# Fitting a miniprotein to a DinB-like domain

The site considered here mixes strands with helices, and oily side chains with polar and charged ones. Covering nonpolar surface pays, but stripping water from a polar group costs energy unless a new partner replaces it. A binder must strike that balance on our target, a DinB-like domain-containing protein from Emticicia.

Target sequence: MPPTTNTNIRTNKYQYLQESVHYHVQCSRKIIQNLKTESIDPVLKDKLCQIWQIESAWFACIRCVPDLHRHDGQFLSEEILNNWTQLSNQFSAYVWSLNETRMNEVVHVYIPGILDFYMPRFNLIQICIDHSKIHHEQLSKLLVNPESDFKF

Starting binder, 89 residues: MSLEDKAEKIIKLISRIIHEVLLKGSKDYYVKMSMNFIDPNDISLTIRFTIGDSSEIPFSNDGLTDEEIDEKLDEVIEFLEKRLKKLEK

Co-folded model of the target and the binder:
Amino acid sequence: MPPTTNTNIRTNKYQYLQESVHYHVQCSRKIIQNLKTESIDPVLKDKLCQIWQIESAWFACIRCVPDLHRHDGQFLSEEILNNWTQLSNQFSAYVWSLNETRMNEVVHVYIPGILDFYMPRFNLIQICIDHSKIHHEQLSKLLVNPESDFKF
Amino acid sequence: MSLEDKAEKIIKLISRIIHEVLLKGSKDYYVKMSMNFIDPNDISLTIRFTIGDSSEIPFSNDGLTDEEIDEKLDEVIEFLEKRLKKLEK
């Protein structure tokens, strides 16, 4: 039996987190595929821009770098989905590049007068994924194609 | 509700609180937090959380019974839910 991967659910928390990110990115791709078949009205476009900006800010914080995507995010509908896809892929690649030491590094998230907290990068990534799942649920409610839920 | 389910709920509540603080940019509230980690299979939790006026909930499961941990997690969840409701208004 593997020492930490026996028949249990997971082997260690770092590998579990990396696998969770992979699963999350697959879920994002499925949502994006569904969105490409939909007409994107102004309300949905605004929501997608907000999601992209927030996720971009989280990713910059996790890496301890400035957020390079700070403009207002006014994009054509297809550009928004491509940008979201690119961000998700970059996030996954970054998380999969981390070793245990980098996962355990304490990151300072500081916005004067708004946020001042410290936590291990591992936990920031965990929070980012959970936050993204909330966005995925909100987007799923906005989609016009509920075939799996409403067929009789 | 299992201890793991409660730990996951705490992570989600923290995520929602940070999200609301970032969106609103409120200068009346800030999050100051120090957290070790939350792991469903090994609950080791130390949370100090400040929103507005200083309010902290230190917690470690070291030396606690499962019943004591369960009660403490309920207290943390209630605290975070109260704070989230304030932010949503």

All structures and binding effects here are predictions, not measurements, and may be mistaken. Substitutions are always in the binder, and each mutant is compared with the parent sequence, the best design so far.

## 1. K27R/F37Y

Binder Lys27 and Phe37 sit in loops, with no known partners because the starting design cannot be placed reliably on the target. The predicted affinity class is unaltered. Arg27 grazes target Gly113, and Tyr37 brushes target Lys13 and Pro120, probably too lightly to matter. Neither substitution is kept.

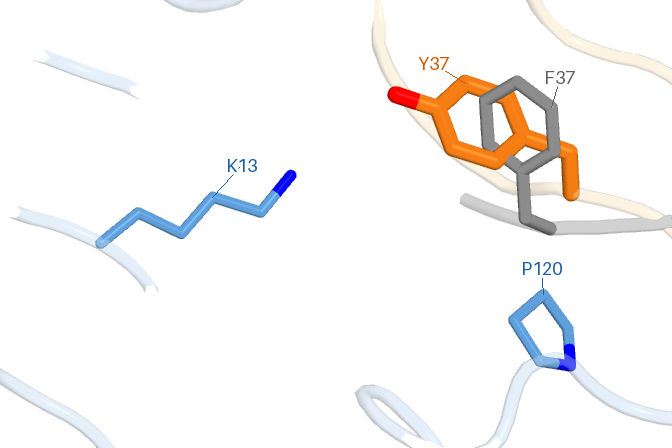
F37Y near target Lys13 and Pro120, with the old binder laid onto the new pose (old side chain gray, new orange, target residues blue). Each close-up shows one of several predicted models, with close polar atoms joined by dashes; some don't hold up in repeat predictions, and the text doesn't count them.

## 2. M33I

Met33, in the binder's first strand, likewise has no established contacts. M33I is likely neutral for binding. The complex remains uncertain with isoleucine, leaving no contacts to interpret, and the parent sequence stands.

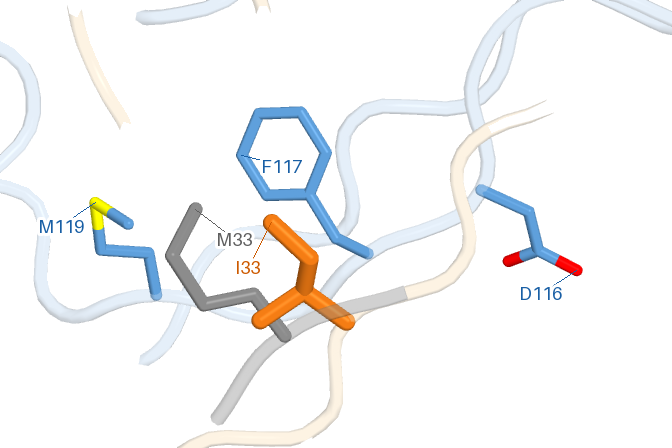
M33I with target Asp116, Phe117 and Met119.

## 3. V31L/S34V

Val31 and Ser34 share that strand, their partners also undefined. Predicted affinity goes up, and this mutant becomes the parent sequence. Leu31 forms backbone hydrogen bonds with target Ile114 and Asp116 and rests against Leu115, while Val34 skims target Tyr118. Binder and target now pair strand to strand. Leucine's reach or valine's preference for strands could help, but their contributions cannot be separated.

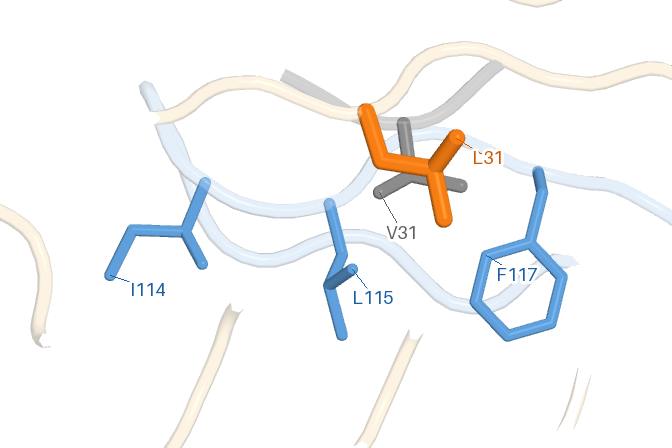
V31L with target Ile114, Leu115 and Phe117.

## 4. M33K

Binder Met33 now hydrogen-bonds through its backbone to target Asp116 and Tyr118 and lies against Phe117. M33K is predicted to weaken binding greatly and is discarded. No reliable pose remains, plausibly because burying a charge beside an aromatic ring costs too much without a compensating partner.

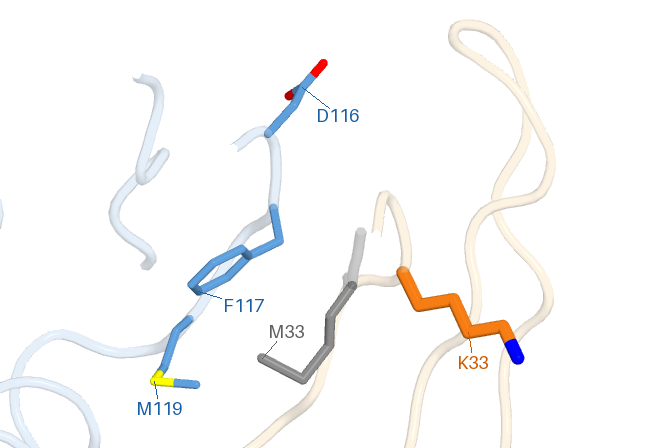
M33K with target Asp116, Phe117 and Met119.

## 5. K32L

Lys32, on the same binder strand, leans against target Asp116. Modelled in complex, K32L seems a weaker binder, so lysine stays. The placement becomes uncertain. Leucine probably makes a poorer neighbor for a carboxylate than a flexible, positive side chain does.

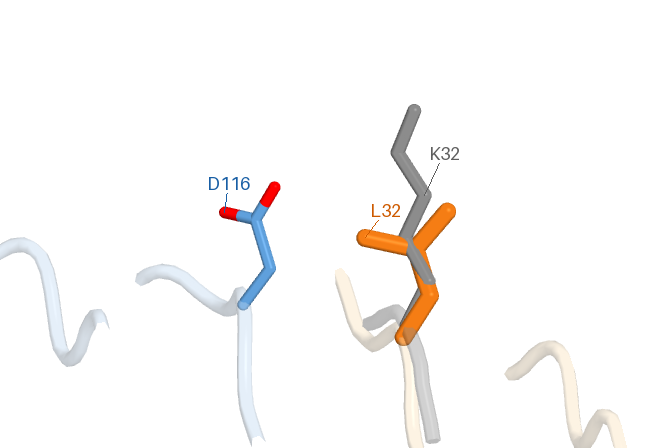
K32L with target Asp116.

## 6. F37A

Binder loop residue Phe37 only brushes target Pro120 and Asn123. The predicted affinity class for F37A is unchanged, as is the parent sequence. Ala37 still grazes Pro120, suggesting that the ring contributes little.

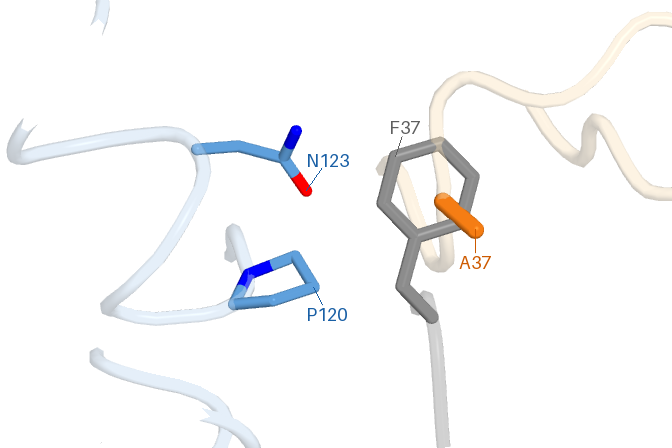
F37A with target Pro120 and Asn123.

## 7. M33I

This substitution returns on the V31L/S34V background, where Met33 pairs with target Asp116 and Tyr118 and touches Phe117. M33I is likely detrimental to binding here and is dropped. Ile33 retains the same backbone bonds and the Phe117 contact, so the contacts do not explain the decline.

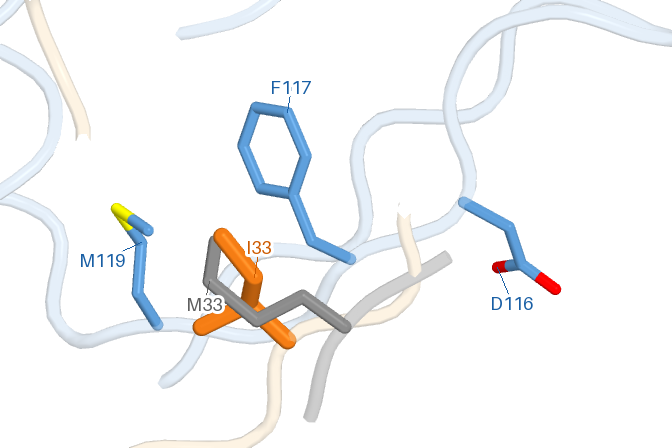
M33I with target Asp116, Phe117 and Met119.

## 8. H19S

His19, in the binder's first helix, nestles against target His131 and Ile134. Predicted affinity for H19S goes down, and histidine stays. The mutant has no dependable pose. Serine is presumably too short to fill the space the ring occupies between the helices.

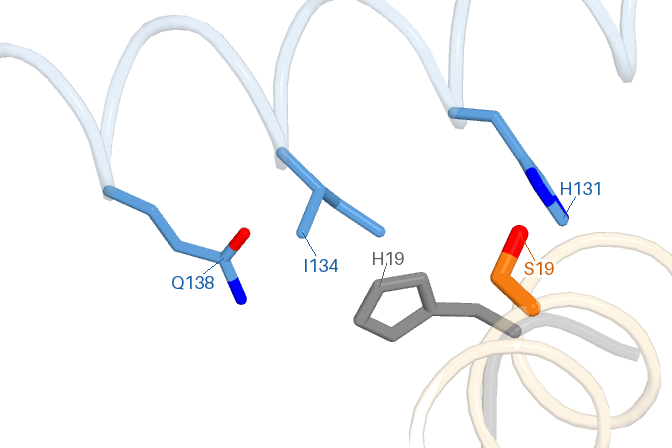
H19S laid onto the earlier design's pose, with target His131, Ile134 and Gln138.

## 9. K12N

Lys12, in the same binder helix, forms a salt bridge with target Asp130. K12N is predicted to leave binding about the same and is not adopted. Asn12 has no lasting target contact, while binder Tyr30 gains a hydrogen bond to target Asp116. That gain may offset the loss, or the bridge may be worth little in competition with water.

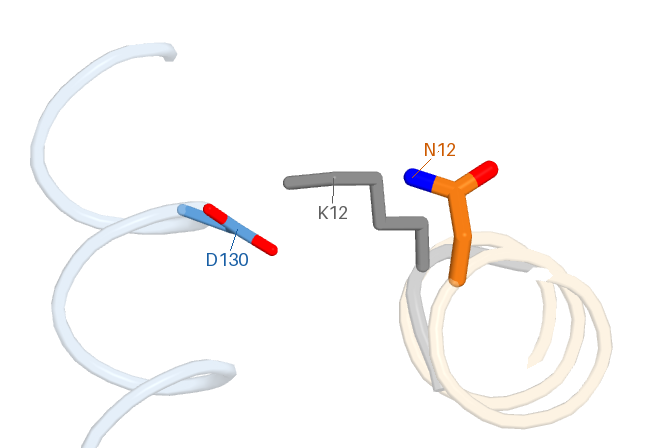
K12N with target Asp130.

## 10. S15A

Helical binder residue Ser15 touches target Ile127 and has a backbone hydrogen bond to His131. In the model, S15A appears a much stronger binder, and it becomes the parent sequence. Ala15 fits against target Ile127, Asp130 and His131. Elsewhere, binder Ile14 gains contact with target Ile127, binder His19 with target His135, and binder Met35 with target Asn123. Alanine favors helices and has no hydroxyl to dehydrate, which may let the surfaces settle together.

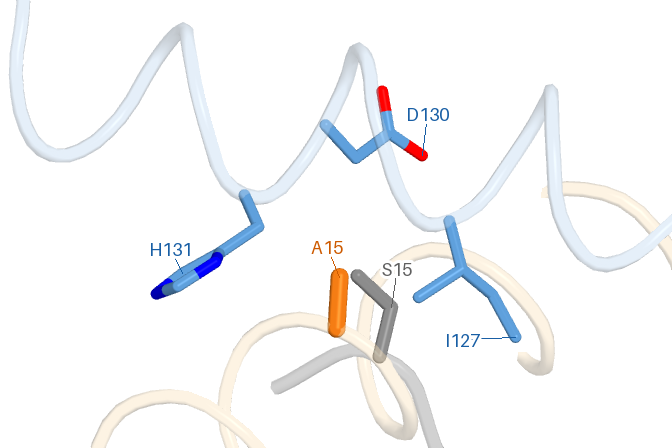
S15A with target Ile127, Asp130 and His131.

## 11. E8L/Y30R

Glu8, in the binder helix, scarcely reaches target Tyr16. Tyr30, on the binder strand, covers target Gly113, Ile114 and Asp116 and hydrogen-bonds to the last. The predicted affinity class is severely compromised, and neither substitution is kept. The pose is no longer trustworthy. Losing the well-connected tyrosine is the likelier cause, though E8L may contribute.

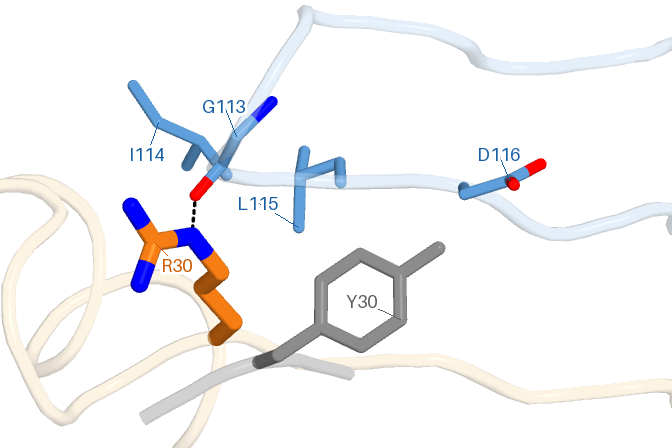
Y30R with target Gly113, Ile114, Leu115 and Asp116.

## 12. M33I

With Ala15 now present, binder Met33 still pairs with target Asp116 and Tyr118 and touches Phe117. Here M33I is likely beneficial for binding, and it joins the parent sequence. Ile33 keeps those contacts and adds target Met119, while binder Ile38 gains target Tyr14, Asn104 and Pro120. Binder Ile11 and Ala15 lose target Asn123 and Ile127, respectively.

The same substitution has now been predicted neutral, harmful and helpful on different backgrounds. Branched isoleucine may pay off only once the neighboring helix is seated suitably.

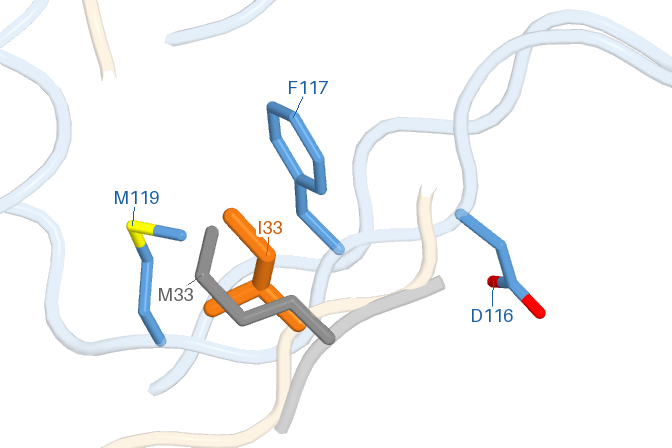
M33I with target Asp116, Phe117 and Met119.

## 13. I38L

Binder Ile38, in the loop after the strand, tucks among target Lys13, Tyr14, Asn104, Pro120 and Phe122. Predicted affinity for I38L falls, so isoleucine remains. Leu38 gains a backbone hydrogen bond to Lys13 but loses Tyr14, and binder His19 loses its hydrogen bond to target His135. These side chains are isomers, so shape probably matters more than oiliness here.

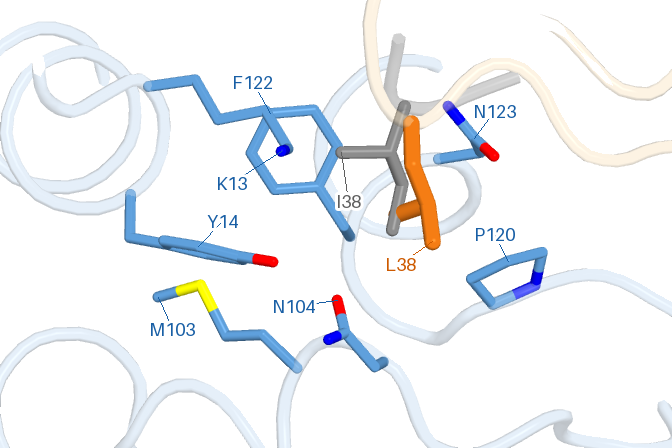
I38L with target Lys13, Tyr14, Met103, Asn104, Pro120, Phe122 and Asn123.

## 14. S26T

Ser26, in the binder loop before the strand, just brushes target Ile114. S26T is predicted to weaken binding sharply and is set aside. Thr26 makes no steady contact, binder His19 loses its hydrogen bond to target His135, and binder Ile38 leaves target Tyr14. Local contacts hardly explain so large an effect, though branching might distort the loop.

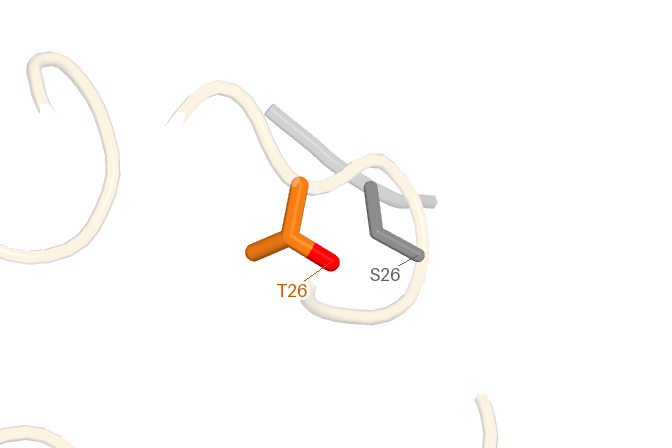
S26T, with no target residue close enough to be drawn.

## 15. Y30R/M35I

Binder Tyr30 lies over target Gly113, Ile114 and Asp116, hydrogen-bonding to Asp116. Further along the strand, Met35 pairs with target Tyr118 and touches Met119 and Asn123. The modelled mutant seems a far weaker binder and is not retained. Arg30 keeps only Gly113, and Ile35 loses Asn123. Binder Leu31, Ile33 and Asn36 also lose target Phe117, Met119 and Pro120, respectively. Packing appears to loosen along the strand, and either substitution could be responsible.

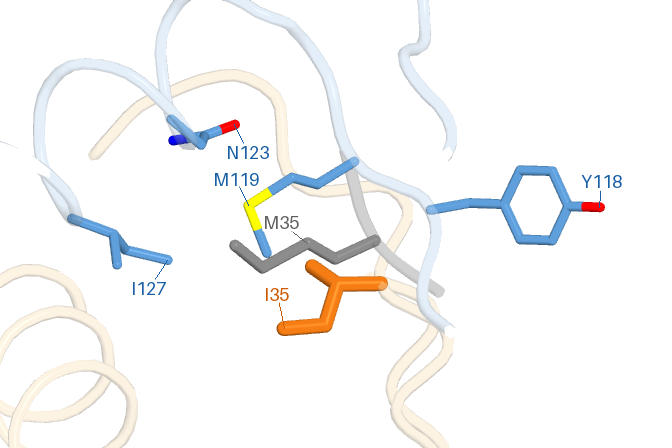
M35I with target Tyr118, Met119, Asn123 and Ile127.

## 16. H19D/Y30R

Binder His19 meets target His131, Ile134 and His135, with hydrogen bonds to His135 and Gln138, while binder Tyr30 holds the target's Gly113, Ile114 and Asp116. The predicted affinity class drops steeply, and the parent sequence stands. No credible pose survives. Aspartate, like serine, may be too short for position 19, but the accompanying Y30R prevents assigning blame.

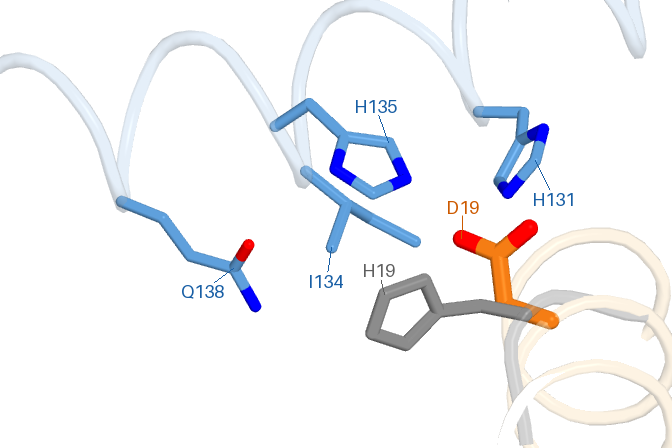
H19D laid onto the earlier design's pose, with target His131, Ile134, His135 and Gln138.

## 17. R16F

Arg16, in the binder helix, lies against target Ile134. R16F is likely very detrimental to binding and is dropped. Phe16 still touches Ile134, but binder His19 loses its hydrogen bond to target His135. A rigid ring may nudge the helix out of position where flexible arginine can adapt.

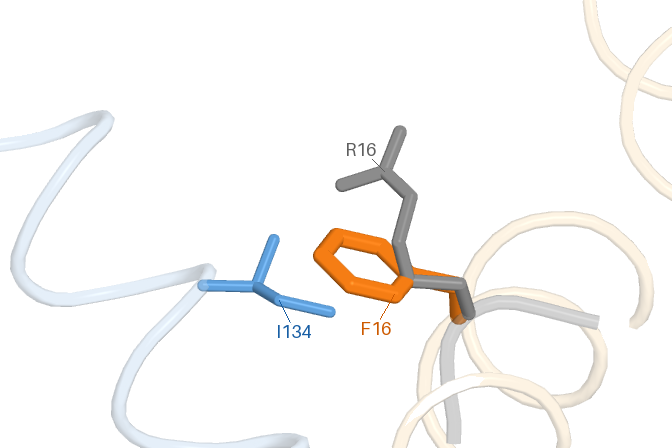
R16F with target Ile134.

## What this target asks of a binder

The best design carries S15A, V31L, M33I and S34V. It has a confidently modelled interface and is predicted to bind far better than the start.

Final sequence: MSLEDKAEKIIKLIARIIHEVLLKGSKDYYLKIVMNFIDPNDISLTIRFTIGDSSEIPFSNDGLTDEEIDEKLDEVIEFLEKRLKKLEK

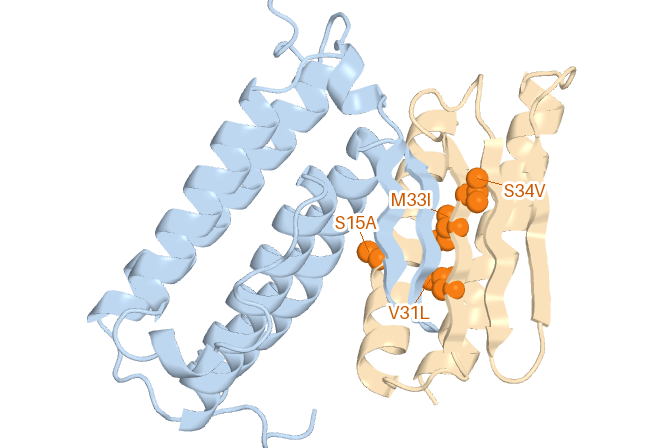
The whole final complex, with the target pale blue, the binder pale orange and side chains that differ from the start as orange spheres.

The predictions favor a binder strand whose backbone pairs with target Ile114, Asp116 and Tyr118. Nonpolar Leu31, Ile33 and Met35 cover the target's Leu115, Phe117 and Met119, and Val34 meets its Tyr118. Beside target Asp116, the models favor lysine at binder position 32 and apparently tyrosine at 30, although Tyr30 is never replaced alone. In the following loop, isoleucine at 38 best suits the patch around target Tyr14 and Phe122.

On the binder helix, the predictions favor small, nonpolar Ala15 against target Asp130 and His131, flexible Arg16 against target Ile134, and His19 reaching target His135 and Gln138. Binder Ile11, Ile14, Ile18 and Leu22 supply further nonpolar contact but are untested.

Binder positions 12 and 37 appear tolerant. The models argue against a charge at 33, leucine at 32 or 38, a short side chain at 19, phenylalanine at 16 and threonine at 26. As M33I shows, each preference may depend on the sequence around it.